The starting design, a 75-residue minibinder, had no reliably predicted position on its target, a bacterial DUF2853 family protein.

Target sequence: MSAFADVIEKSLEQLSSVGVSADEALLTAVAKGLGPSIYNTDSSLVAASDSEELDRVKTNFLIGKLGLADGPELDAAIAETVATLKGVNRKLRVVFYYLLVKKFGKEAIYA

Starting binder: MKLTKEQAEEVKKIIEELFPAFENIEVKPSENPEFEGYFQYEGKTWDGPHVLYASEDGKLFFRLENSDTIYYIDR

All structures and outcomes described here were predicted by a model, and none was measured experimentally. Each trial mutated the working design, meaning the best binder so far, and was compared with it. Residues belong to the binder unless attributed to the target.

Trial 1 put serine in place of Trp46, a loop residue whose partners, like all those of the starting design, could not be assigned. The ranking was essentially unchanged. The pose stayed uncertain, and losing the large indole ring had no evident cost. The starting design was kept.

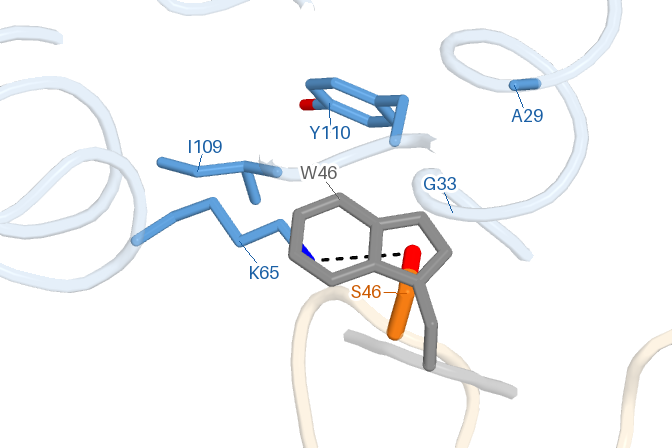
Serine in place of Trp46 near target Gly33 and Lys65, with the old side chain gray, the new one orange and target residues blue. Each close-up shows one of several predicted models, with close polar atoms joined by dashes; a bond that most other predictions lack is treated as absent in the text.

Trial 2 tested phenylalanine in place of Leu18, in the first helix. It came out behind in the prediction. With no dependable pose, the penalty for the bulkier ring could not be traced to a contact.

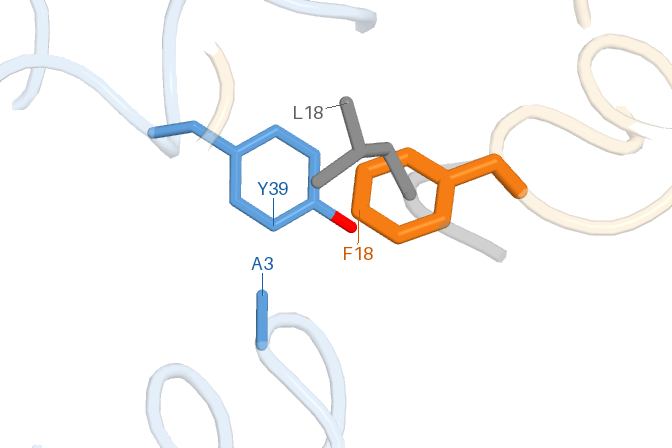
Phenylalanine in place of Leu18, with target Ala3 and Tyr39.

In trial 3, glycine in place of the loop residue Ala21 was predicted to be tolerated, ranking about level. Glycine allows a more flexible backbone, but the binder's placement remained unresolved and the mutation was not adopted.

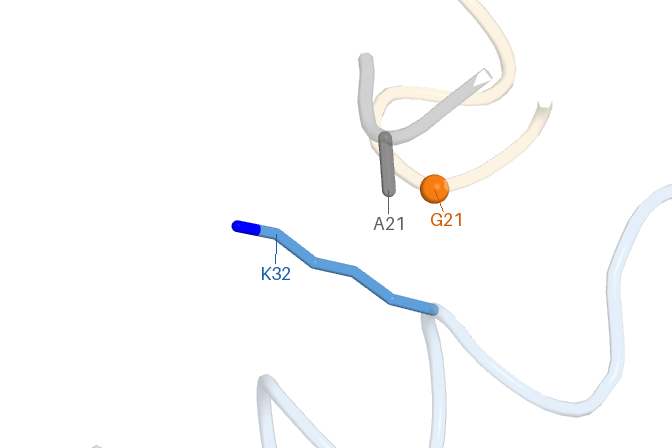
Glycine in place of Ala21, with target Lys32.

Trial 4 combined arginine in place of Leu52 (third strand), methionine in place of Phe62 (fourth strand) and valine in place of Tyr72 (a loop). The variant ranked worse. It gave no trustworthy interface, and the three effects could not be separated.

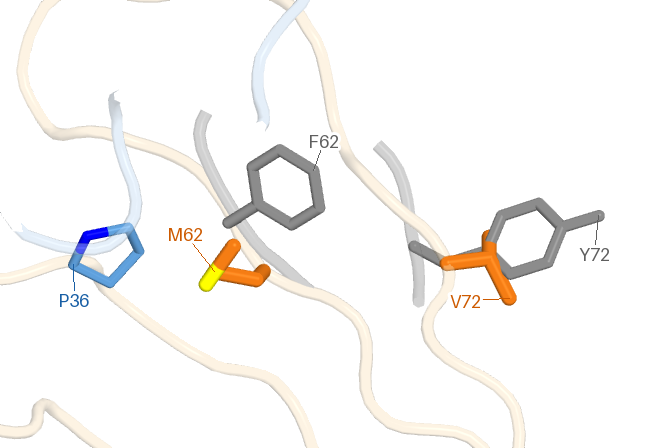
Methionine in place of Phe62 and valine in place of Tyr72, with target Pro36 and the old binder overlaid on the new pose.

Trial 5 introduced phenylalanine in place of both Tyr38 and Tyr71, in loops, and arginine in place of His50, on the third strand. Together they were predicted to be damaging. Two hydroxyls were removed and a positive charge added, but the uncertain pose did not show which mattered.

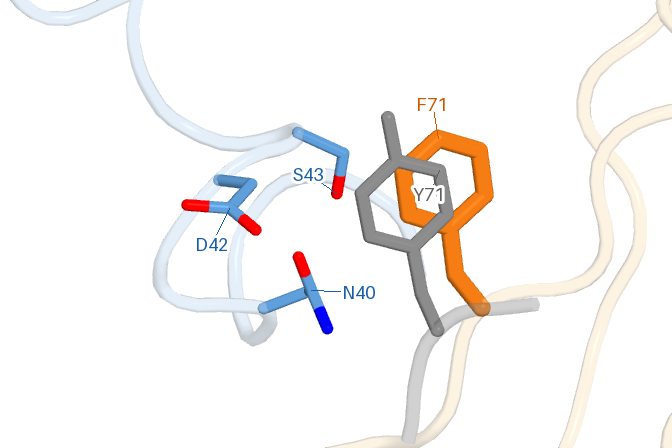
Phenylalanine in place of Tyr71, with target Asn40, Asp42 and Ser43.

Trial 6, threonine in place of Tyr71, was inferior by the score. No contacts could be established, although the result suggested that a small hydroxyl-bearing residue could not stand in for tyrosine.

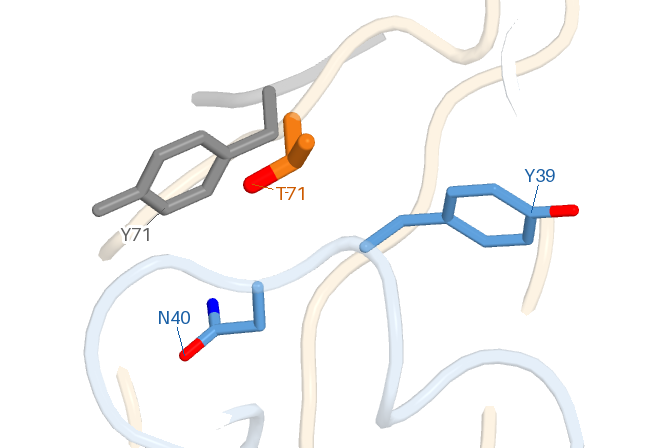
Threonine in place of Tyr71, with target Tyr39 and Asn40 and the old binder overlaid on the new pose.

Trial 7 examined phenylalanine in place of Tyr71 alone. This also ranked worse, with the pose unsettled. Since only the hydroxyl was removed, this trial and the previous one implied that both the ring and its polar tip were useful.

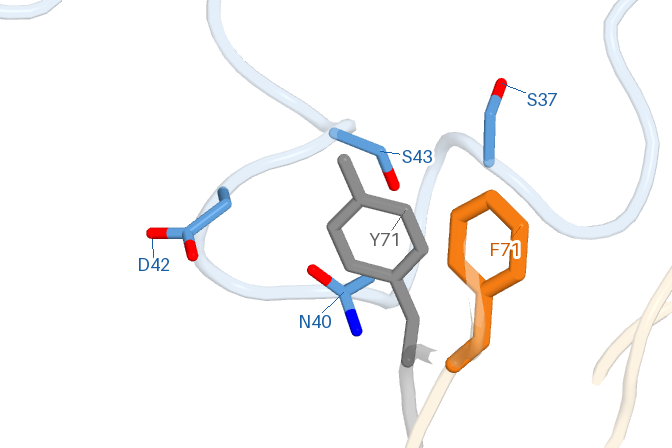
Phenylalanine in place of Tyr71, with target Ser37, Asn40, Asp42 and Ser43.

In trial 8, aspartate in place of the loop residue Thr45 was predicted to weaken binding. The complex was too uncertain to show whether the added charge was responsible.

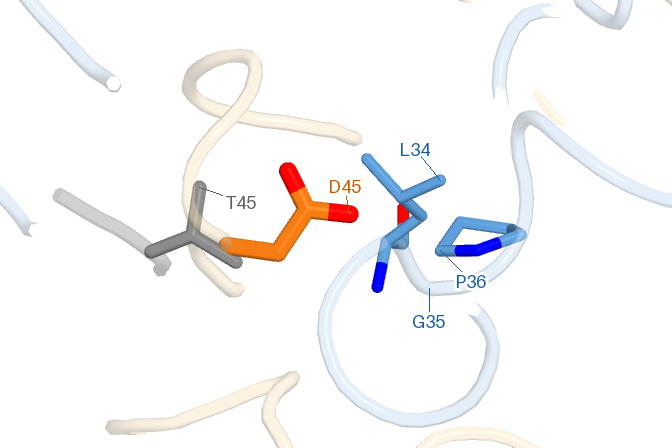
Aspartate in place of Thr45, with target Leu34, Gly35 and Pro36 and the old binder overlaid on the new pose.

Trial 9 put tryptophan in place of Tyr72. The larger aromatic came out behind in the prediction, with no reliable contacts to explain why.

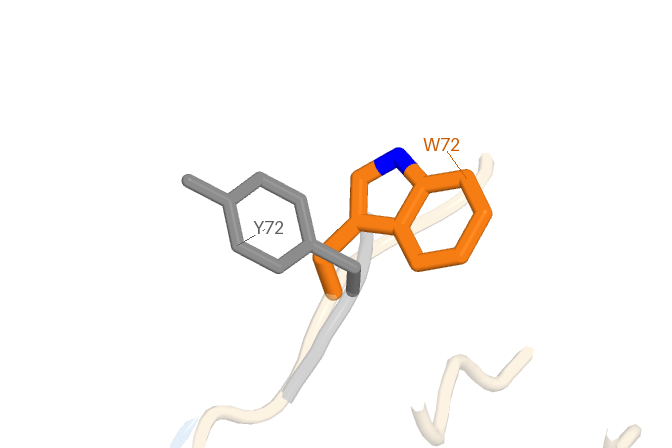
Tryptophan in place of Tyr72, with the old binder overlaid on the new pose and no target residue near enough to draw.

Trial 10 brought together tryptophan in place of Thr45, isoleucine in place of Leu52 and serine in place of Tyr71. The combination was inferior by the score and lacked a credible pose. This agreed with the other replacements of Tyr71, though any of the three could have contributed.

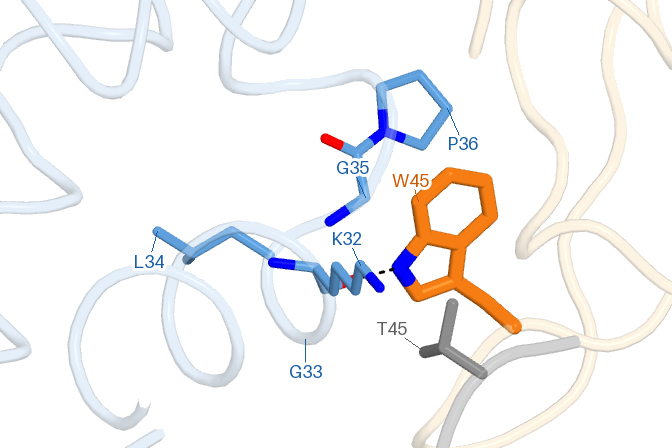
Tryptophan in place of Thr45, with target residues Lys32 to Pro36.

Trial 11 tested alanine in place of Pro20, in a loop. It ranked worse, so the starting design still stood. Proline may have usefully stiffened the loop, but there was no settled interface to support that inference.

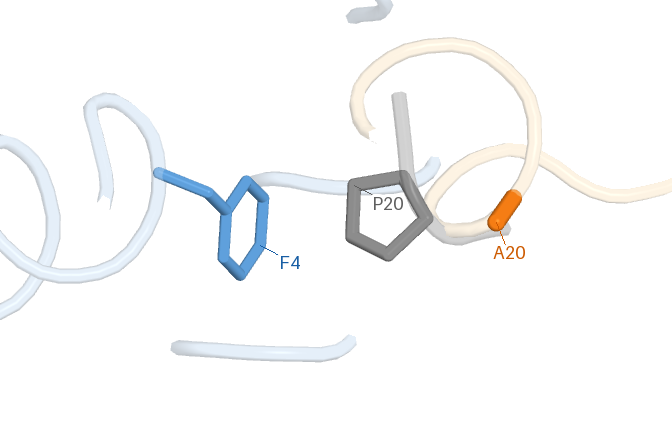
Alanine in place of Pro20, with target Phe4.

Trial 12 put tyrosine in place of Leu64, a fourth-strand residue with no assignable partners. The variant came out far ahead in the prediction and became the working design. The binder now took a well-defined position, in which Tyr64 only grazed target Ser37, Ser43 and Arg93. A hydroxyl-tipped ring may have suited these polar neighbors better than leucine, but such light contacts did not account for the size of the gain.

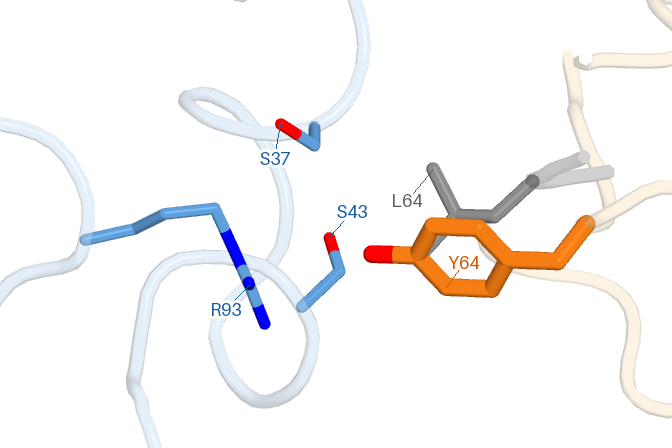
Tyrosine in place of Leu64, with target Ser37, Ser43 and Arg93.

Trial 13 combined phenylalanine in place of Tyr64, alanine in place of Tyr71 and leucine in place of Arg75. Besides the glancing contacts of Tyr64, Tyr71 had rested against target Asn40, Asp42 and Ser43, and the terminal Arg75 had lain against target Tyr39 and hydrogen-bonded to it. The set was predicted to be severely damaging. The defined pose was lost, perhaps because all three mutations removed polar groups facing the target, though none was isolated.

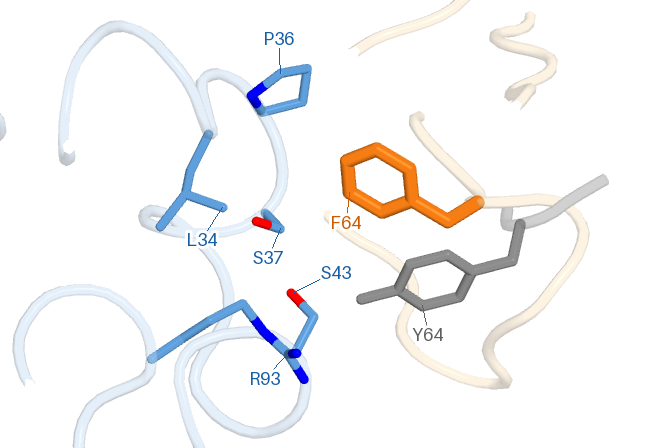
Phenylalanine in place of Tyr64, with target Ser37, Ser43 and Arg93 and the variant overlaid on the earlier design's pose.

Trial 14 introduced glutamate in place of each of Tyr71, Tyr72 and Asp74. Tyr71 had covered the target's Asn40, Asp42 and Ser43, while the backbones of Tyr72 and Asp74 had hydrogen-bonded to target Asn40 and the target Tyr39 backbone, respectively. The variant ranked far worse and could no longer be placed reliably. Plausibly, Glu71 gave up aromatic packing and was repelled by target Asp42, but the other mutations may have shared the cost.

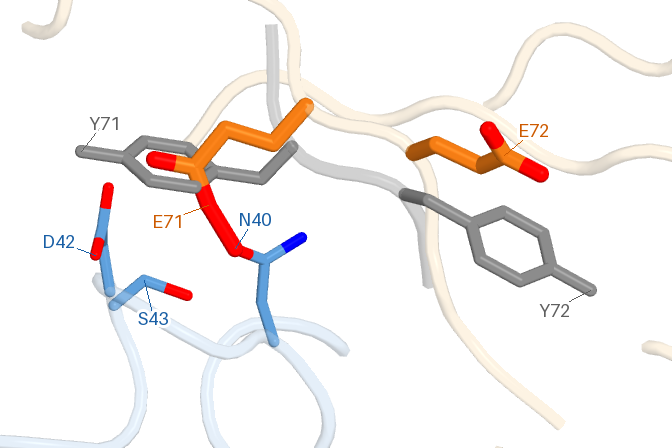
Glutamate in place of Tyr71 and Tyr72, with target Asn40, Asp42 and Ser43.

Trial 15 again put serine in place of Trp46, now alongside Tyr64. The tryptophan had contacted target Ala29, Val30, Gly33, Phe61, Lys65 and Ile109, with a hydrogen bond between its backbone and that of target Gly33. The mutation was predicted to strengthen binding and was carried forward. Ser46 kept that bond and the contacts with target Phe61 and Lys65, and added a side-chain hydrogen bond to the target Gly33 backbone. Neighboring Thr45 gained one to the backbone of target Leu34. A small polar residue probably let the loop fit the target's main chain better, a benefit that may have needed the defined pose missing in trial 1.

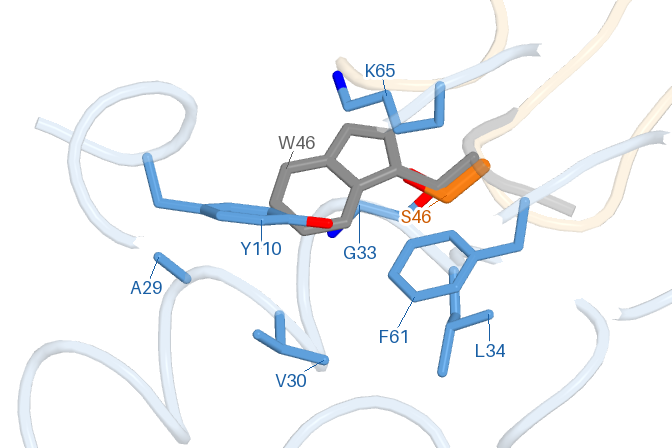
Serine in place of Trp46, with target Gly33, Leu34, Phe61 and Lys65.

Trial 16 combined glycine in place of Ala21, tryptophan in place of Phe62 and glutamate in place of Tyr72. Ala21 had touched target Gly33, Phe62 had lain over target Pro36, Ser37 and Ser43, and the Tyr72 backbone had bonded to target Asn40. The combination was predicted to be advantageous, and all three entered the working design. Gly21 formed a main-chain hydrogen bond with the target Lys32 backbone, while Trp62 and Glu72 kept their predecessors' partners. Asp47 gained a backbone hydrogen bond to target Asn60 and packing against target Tyr97, but lost its contact with target Leu34 and its bond to target Ser37. Thr45 lost its recently gained bond. The binder may have shifted to a better fit, though no single mutation could be credited. Acceptance of Glu72 here suggested that it had not been the main liability in trial 14.

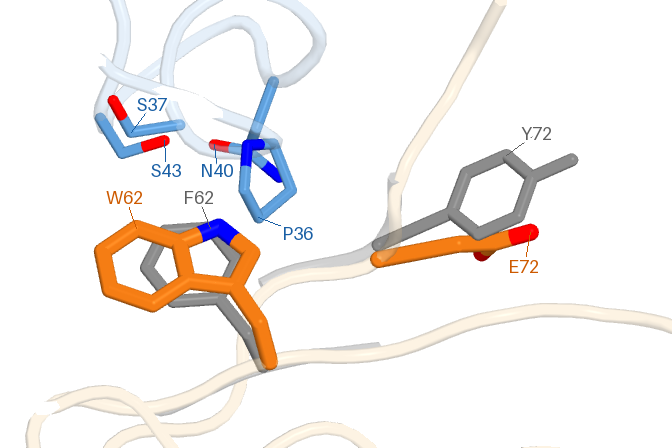
Tryptophan in place of Phe62 and glutamate in place of Tyr72, with target Pro36, Ser37, Asn40 and Ser43.

The trial 16 variant was the best overall and ranked far better than the start. It carried Gly21, Ser46, Trp62, Tyr64 and Glu72, and its interface was predicted with confidence.

Final binder: MKLTKEQAEEVKKIIEELFPGFENIEVKPSENPEFEGYFQYEGKTSDGPHVLYASEDGKLFWRYENSDTIYEIDR

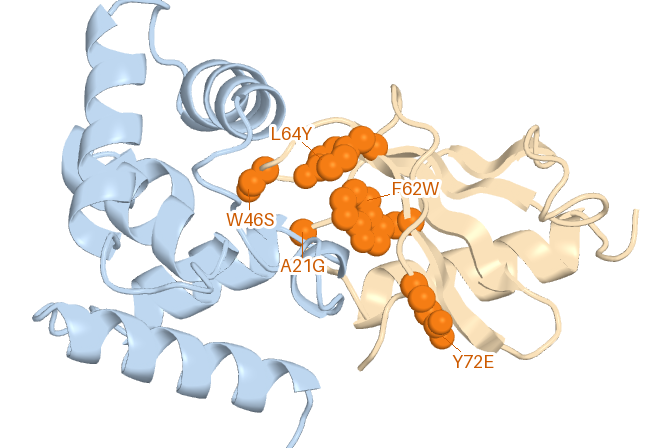
The final complex, with the target pale blue, the binder pale orange and side chains that differ from the start as orange spheres.

The predictions favored a binder that covered target Pro36 and Tyr39 with aromatic and nonpolar side chains: Phe19 and Ile73 met both, and His50, Leu52 and Trp62 also met the proline. Tyrosine at position 64, which finally lay against target Arg56, gave the largest single-mutation gain. Tyrosine was also preferred at 71, against the target's polar Asn40, Asp42 and Ser43. Once the pose was defined, small polar serine outranked tryptophan at 46. Beside it, Asp47 supplied a salt bridge to target Arg93 and a hydrogen bond to target Tyr97, although it was never varied. Backbone hydrogen bonds from positions 21, 46, 47, 72 and 74 completed the interface.

The predictions disfavored every variant lacking Tyr71, most sharply those that also stripped polar groups from 64 and 75 or crowded glutamates into the terminal loop. On the weaker evidence of uncertain poses, they also argued against phenylalanine at 18, alanine at 20, aspartate at 45 and tryptophan at 72.